Designing an antibody Fv against a DUF971 domain-containing protein

The target is a DUF971 domain-containing protein from Pseudomonadota, possibly a single domain of it: MMNVPHEIRLNAERNVLTLVYADAIYDLSAEYLRVYSPSAEVRGHGVGQEILQTGKRFVQITNLVGAGNYALKICFSDGHDSGLYDWHYLHNLAIKHDILWQDYLTRLNDAACSREFDDQAKKTVHGCGTCGKH

The starting Fv, numbered sequentially along its heavy (H:) and light (L:) chains, is: VH: QVQLQQSGAELVRPGTSVKISCKASGYTFTSYFMGWVKQRPGHGLEWIGDIYPRSGKTNYNEKFKGKATLTADTSSSTAYMQLSSLTSEDSAVYFCATSVFAVRYWGQGTTLTVSS VL: DIQMTQSSSSFSVSLGDRTTITCKASEDIVDWLAWFQQKPGNAPRLLISGATTLQTGVPSRFSGSGSGKDYTLSITSLQTEDVATYYCQQQLHLPRTFGGGTKLEIK

Computed backbone of the complex, before any changes:
Amino acid sequence: MMNVPHEIRLNAERNVLTLVYADAIYDLSAEYLRVYSPSAEVRGHGVGQEILQTGKRFVQITNLVGAGNYALKICFSDGHDSGLYDWHYLHNLAIKHDILWQDYLTRLNDAACSREFDDQAKKTVHGCGTCGKH
Amino acid sequence: QVQLQQSGAELVRPGTSVKISCKASGYTFTSYFMGWVKQRPGHGLEWIGDIYPRSGKTNYNEKFKGKATLTADTSSSTAYMQLSSLTSEDSAVYFCATSVFAVRYWGQGTTLTVSS
Amino acid sequence: DIQMTQSSSSFSVSLGDRTTITCKASEDIVDWLAWFQQKPGNAPRLLISGATTLQTGVPSRFSGSGSGKDYTLSITSLQTEDVATYYCQQQLHLPRTFGGGTKLEIK
């Protein structure tokens, strides 16, 4: 089962994507989707290598592009466009939202990083610019 | 069978308010957004907004904020749209509509005439 | 807001002919597009959802195509009962928006 929503909706401010399923709706912020992007830039080089994303509080979804019948490519105002969100992954983000969001906030706090600002750490190799790396 | 039954035609004076009802049957009312659409001759179809009956969450087209107020009564499976401060520009046919498993269902329409 | 443009407001076609009605979105709507048929005095009727999915009870002479920003409703072998106004609606972005409609007439 692909867990395809009945309806999806992007709000006028482009900062909330709503997924409508048979018996529930889920509002997923653009920030949440951005910091949990399934791209290599965020997932890193393997299990346990995830790269903490910072300064993403105000990102917007600039474009949504279909990838066959199975996935949605989501493009963000910070230029990130490499995340391909299959319907199963989106559903998982929806149902685990509160746990994953709290996990993200905890990781930011533990790293002394901010949702509002990227840390000034400049990352030049592979373009990974996250707080607490290096 | 999914049915959306709207209240009857209204003839009202400018400056008043009106409340149009949309009674749903044949599906789980609380699980689907109920939308409202305005149709005037020469203006096509305009989406007013929608409501998710389980939570009361609403979304409005900015054009209709302050004009339309959407509510739902889950005990009677009925959605309502109140239009306030009526003018002749509000004279139209108003539809409720919902999508159930990718099938779109419409009410029969409610004609509103605002006349001095 | 996403503009939905139907380039023709009306046109006349002969019975039995093939015709197409176009709809252009100002942004990519990822195939989240519906086509509706409306006859005077009636509510709109859903013909096509998801850009290409023909609804139950709709004649197979209707079809939808397109992707991204550009979508088309096709009617092969036009019949007299197809005289109506046709609207597209994007179903991805809020507010939901309709095209201006295309009135189909028989000459």

However believable they seem, the structures and binding outcomes described here are all computed, and none has been measured.

Round 1 makes the replacement L:V30L in the starting design, which serves as the template, meaning the best design so far. L:Val30, in CDR-L1, rests against target Leu64 and Val65. The variant underperforms the template by a wide margin in silico, and no reliable binding pose emerges. Leucine is also hydrophobic but is longer and branches farther out, so this site may be sensitive to size and shape.

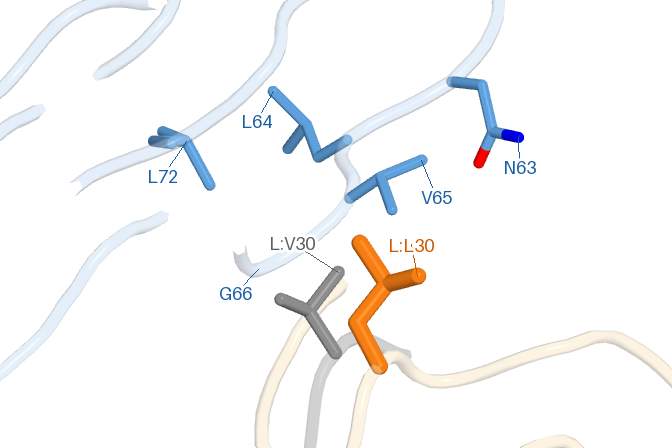
L:V30L is shown with the old side chain in gray, the new one in orange, and target Asn63, Leu64, Val65, Gly66 and Leu72 in blue. Dashes in these pictures mark polar contacts in a single prediction; the discussion ignores those that don't recur across predictions.

Round 2 tries L:H93Q in CDR-L3, where the histidine only grazes target Leu10 and Arg14. In silico, it underperforms. The glutamine lies against Leu10 and hydrogen-bonds to Arg14, but neighboring L:Leu92 loses its contact with target Ile8. The new polar bond may not repay that loss of hydrophobic packing.

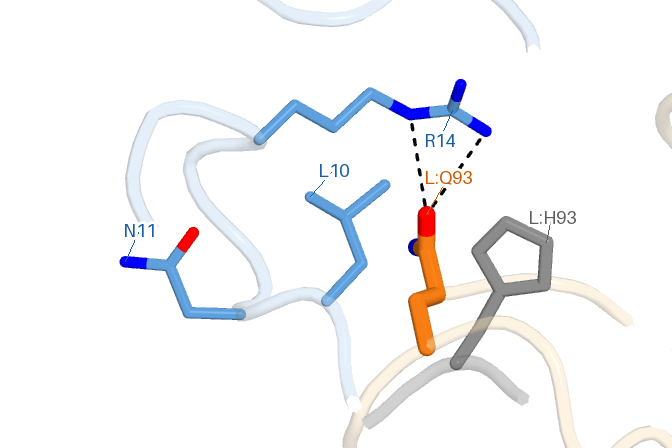
L:H93Q appears beside target Leu10, Asn11 and Arg14.

Round 3 introduces H:F33E in CDR-H1, whose phenylalanine ring covers target Arg9, Val20 and Ile25. This design underperforms badly in silico and cannot be placed on the target with confidence. Although glutamate could in principle pair with Arg9, it probably makes a poor substitute for a ring lying on two hydrophobic side chains.

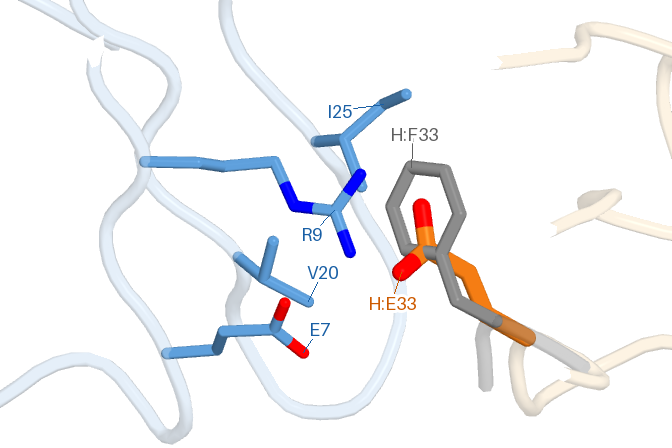
H:F33E, overlaid on the template's pose, is shown with target Glu7, Arg9, Val20 and Ile25.

Round 4 tests L:V30N, putting an amide in place of the valine that touches target Leu64 and Val65. The result underperforms the template in silico. The asparagine packs against and hydrogen-bonds to target Asn63, and both it and L:Trp32 hydrogen-bond to the backbone of target Leu64. H:Ser31 and H:Arg54 also gain packing on target Ala22 and Asp23, respectively. However, L:Trp32 and L:Leu92 both let go of target Ile8, and L:Leu92 loses its backbone hydrogen bond with target Leu10. The binder seems to shift, trading valuable contacts for less useful ones.

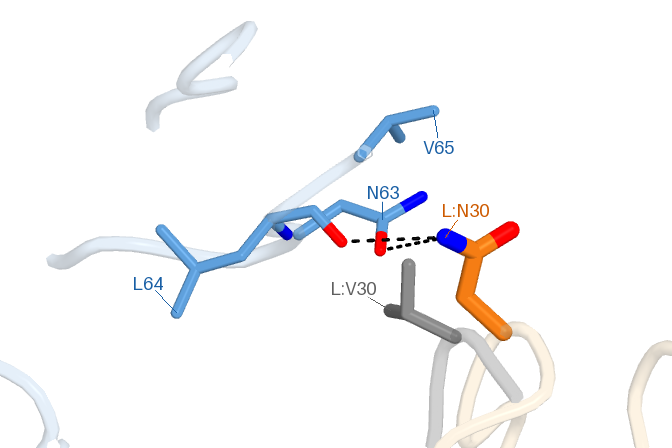
L:V30N is shown near target Asn63, Leu64 and Val65, with the template overlaid on the new pose.

Round 5 makes L:L94S in CDR-L3. The leucine contacts target Arg9 and Asn11, while its backbone hydrogen-bonds to that of target Leu10. The serine variant falls far short of the template in silico, with no dependable pose. Serine retains the backbone groups needed for that bond, which suggests that the leucine side chain helps hold the loop in place.

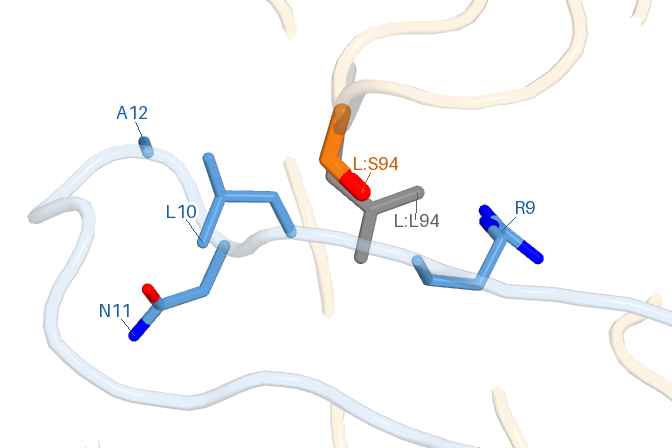
L:L94S is drawn with target Arg9, Leu10, Asn11 and Ala12.

Round 6 combines H:Y52L/L:W32Q/L:L92E. H:Tyr52, in CDR-H2, touches target Ile25, and L:Trp32, in CDR-L1, lies on target Glu7 and Ile8. L:Leu92 meets target Ile8 and Leu64 and pairs with the backbone of Leu10. The combination heavily underperforms in silico, and its placement is uncertain. Putting two polar side chains over hydrophobic Ile8 is a plausible cause, but the three effects cannot be separated here.

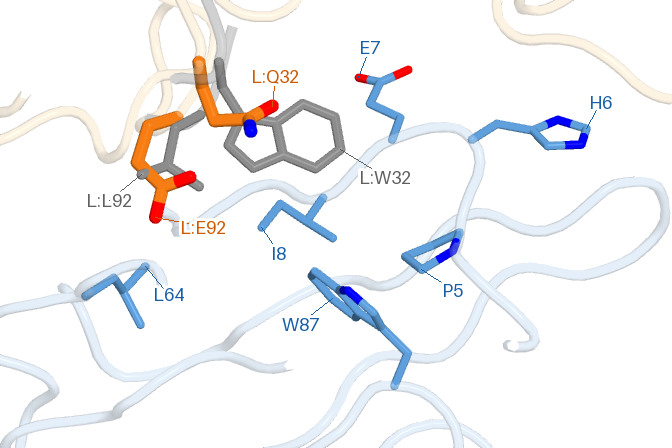
L:L92E and L:W32Q, overlaid on the template's pose, appear with target Pro5, His6, Glu7, Ile8, Leu64 and Trp87.

Round 7 applies H:F33P/H:R54Y/L:L94Y. These replace the ring on target Arg9, Val20 and Ile25, a CDR-H2 arginine that hydrogen-bonds to the backbone of target Asp23, and the leucine on target Arg9 and Asn11. In silico the design underperforms severely, yielding no trustworthy pose. Proline might distort CDR-H1 and tyrosine might crowd CDR-L3, though no single replacement can be blamed.

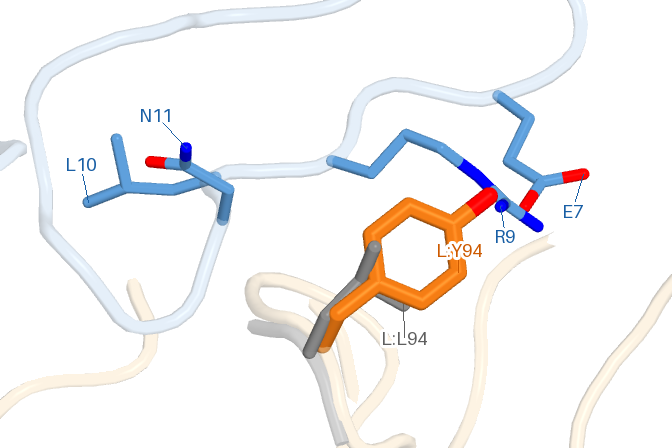
L:L94Y, overlaid on the template's pose, is shown with target Glu7, Arg9, Leu10 and Asn11.

Round 8 exchanges isomers with L:L92I, at the leucine that contacts target Ile8 and Leu64 and the backbone of Leu10. The isoleucine version underperforms in silico. It keeps the same packing partners and the backbone hydrogen bond, so the contacts do not explain the result. Branching next to the backbone may fit less comfortably here.

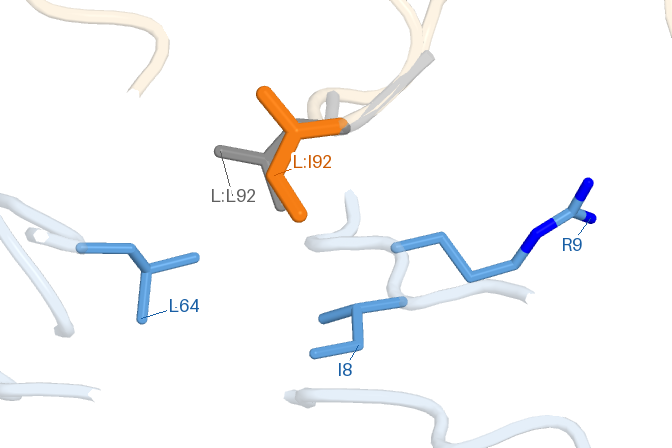
L:L92I is seen alongside target Ile8, Arg9 and Leu64.

Round 9 tries L:V30I, preserving the branching of the valine on target Leu64 and Val65 while adding one carbon. It greatly underperforms in silico, and no convincing pose is found. Taken with leucine and asparagine, this points to a site that suits a small, nonpolar side chain.

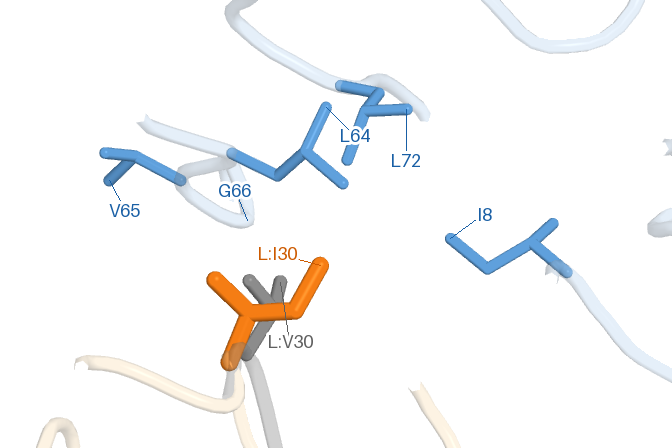
L:V30I is shown with target Ile8, Leu64, Val65, Gly66 and Leu72.

Round 10 brings together H:Y52F/L:D31P/L:L94Y. H:Tyr52 rests on target Ile25, L:Asp31 in CDR-L1 has no consistent target contact, and L:Leu94 runs along target Arg9 to Asn11. The trio underperforms by a large margin in silico, leaving the pose unresolved. Every variant lacking L:Leu94 has fared this way, which makes that replacement a suspect, but the other two could contribute.

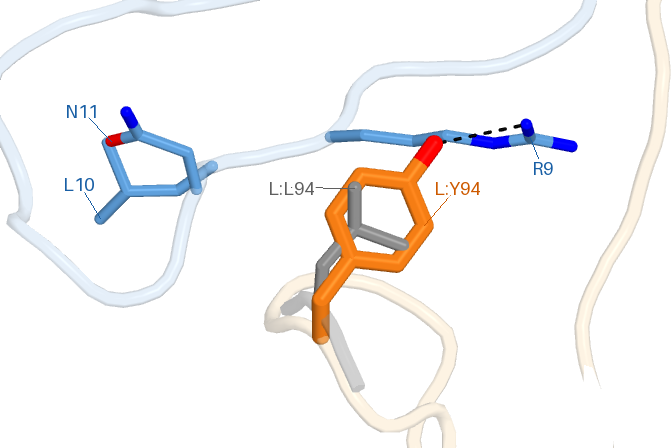
L:L94Y appears next to target Arg9, Leu10 and Asn11.

Round 11 makes L:R96M in CDR-L3, still on the starting design. The arginine forms a salt bridge with target Glu7 and also sits near the positive charge of target Arg9. This variant outperforms the template in silico and takes its place. Methionine only brushes Arg9, the salt bridge is gone, and L:Leu94 no longer packs against Arg9. Relief of charge repulsion probably outweighs these losses, leaving target Arg9 better placed to pair with H:Asp50. A salt bridge has to be judged together with the charges around it.

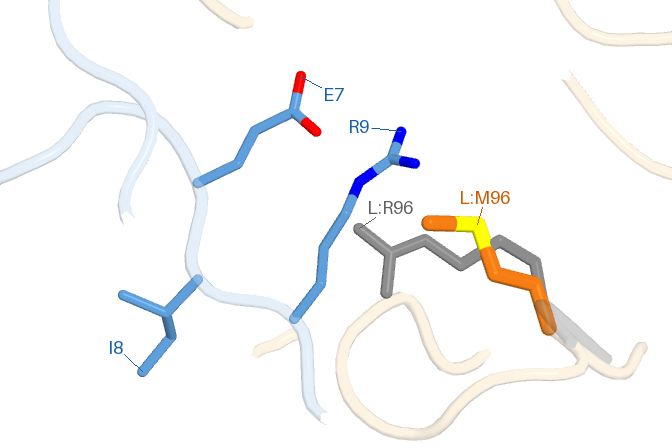
L:R96M is drawn with target Glu7, Ile8 and Arg9.

Round 12 adds H:Y52L by itself, replacing the tyrosine on target Ile25. In silico it outperforms the template, and it is carried forward with L:R96M. Leucine touches the same residue, so the contacts offer no clear explanation, although an aliphatic side chain may nest better against isoleucine. The result also suggests that the light-chain replacements caused the trouble in round 6, with the caveat that the template has since changed.

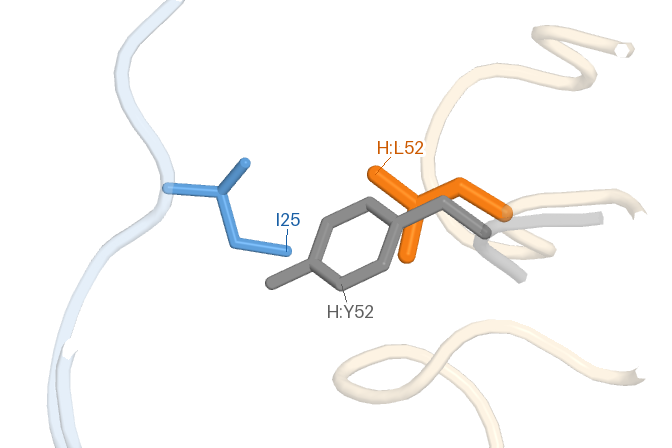
H:Y52L is shown beside target Ile25.

Round 13 tests L:V30L on the updated template, where the valine touches target Leu64, Val65 and Leu72. The design underperforms sharply in silico, so valine stays. This time there is a pose, and leucine contacts the same residues. The contacts alone therefore do not account for the drop, but it is consistent with a site that has little room to spare.

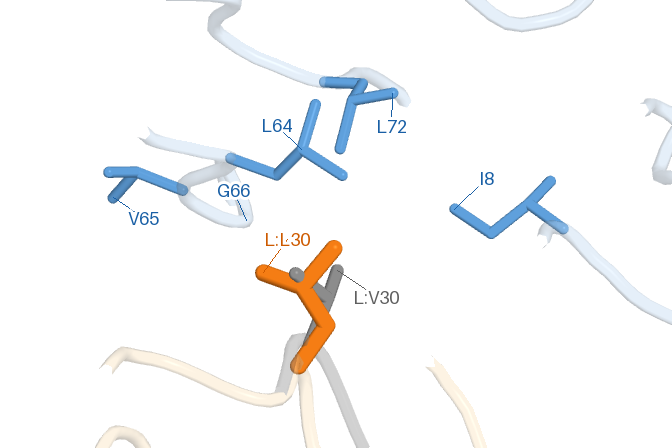
L:V30L appears among target Ile8, Leu64, Val65, Gly66 and Leu72.

Round 14 applies H:Y32H/H:F101L/L:H93F. In this template, H:Tyr32 in CDR-H1 has no persistent target contact, H:Phe101 in CDR-H3 lies on target His6, and L:His93 lightly touches target Leu10 and Arg14. Together the replacements outperform the template in silico, and all are kept. H:His32 likewise has no persistent contact, H:Leu101 reaches target Ala22 as well as His6, and L:Phe93 settles against target Leu10, Arg14 and Leu64. Broader nonpolar packing is a likely reason, but no variant isolates any one of the three.

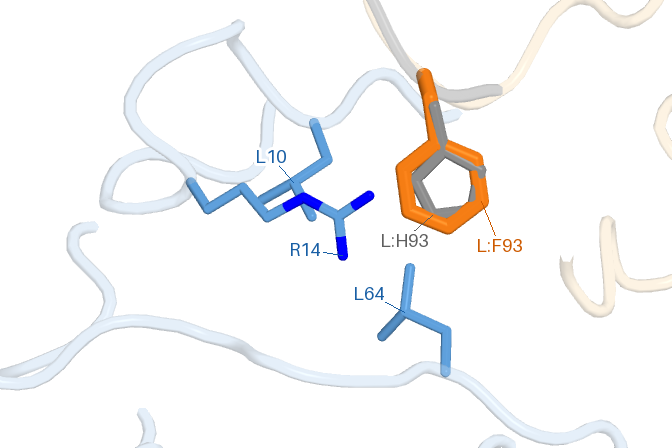
L:H93F is shown with target Leu10, Arg14 and Leu64.

The best design overall carries H:Y32H/H:Y52L/H:F101L/L:H93F/L:R96M. It far outperforms the starting design in silico, and its interface is predicted with confidence.

Its sequence is: VH: QVQLQQSGAELVRPGTSVKISCKASGYTFTSHFMGWVKQRPGHGLEWIGDILPRSGKTNYNEKFKGKATLTADTSSSTAYMQLSSLTSEDSAVYFCATSVLAVRYWGQGTTLTVSS VL: DIQMTQSSSSFSVSLGDRTTITCKASEDIVDWLAWFQQKPGNAPRLLISGATTLQTGVPSRFSGSGSGKDYTLSITSLQTEDVATYYCQQQLFLPMTFGGGTKLEIK

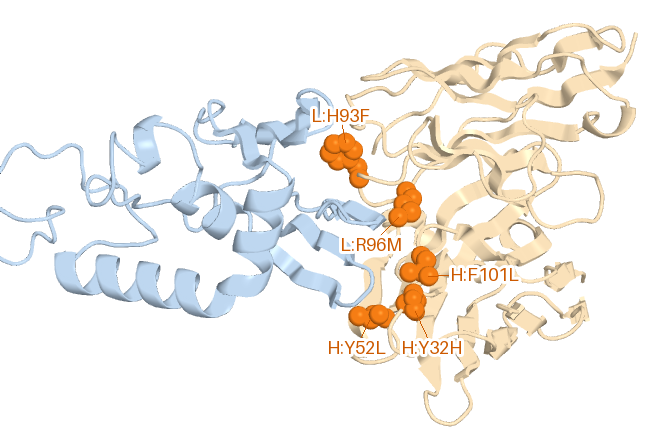
The whole final complex is shown with the target in pale blue, the binder in pale orange, and the side chains that differ from the start as orange spheres.

For this target, the predictions favor closely fitted hydrophobic side chains around a backbone pairing between CDR-L3 and target Leu10. L:Leu92 and L:Leu94 supply those hydrogen bonds, and leucine is the best residue tried at each. Target Ile8 is covered by L:Trp32 and L:Leu92, while the patch of target Leu64, Val65 and Leu72 favors the small L:Val30. On the heavy chain, the preferred arrangement has aromatic H:Phe33 over target Arg9 and Ile25, with aliphatic H:Leu52 also on Ile25. Nonpolar L:Phe93 and H:Leu101 extend the packing, though they are supported only as a set with H:His32.

The favored design also matches charges, pairing H:Asp50 with target Arg9, H:Lys57 with target Asp27 and L:Glu27 with target Arg14, while keeping neutral L:Met96 near Arg9. The predictions argue against a positive charge at that position, a larger or polar replacement for L:Val30, an acid in place of H:Phe33, and new hydrogen bonds gained at the cost of packing on target Ile8.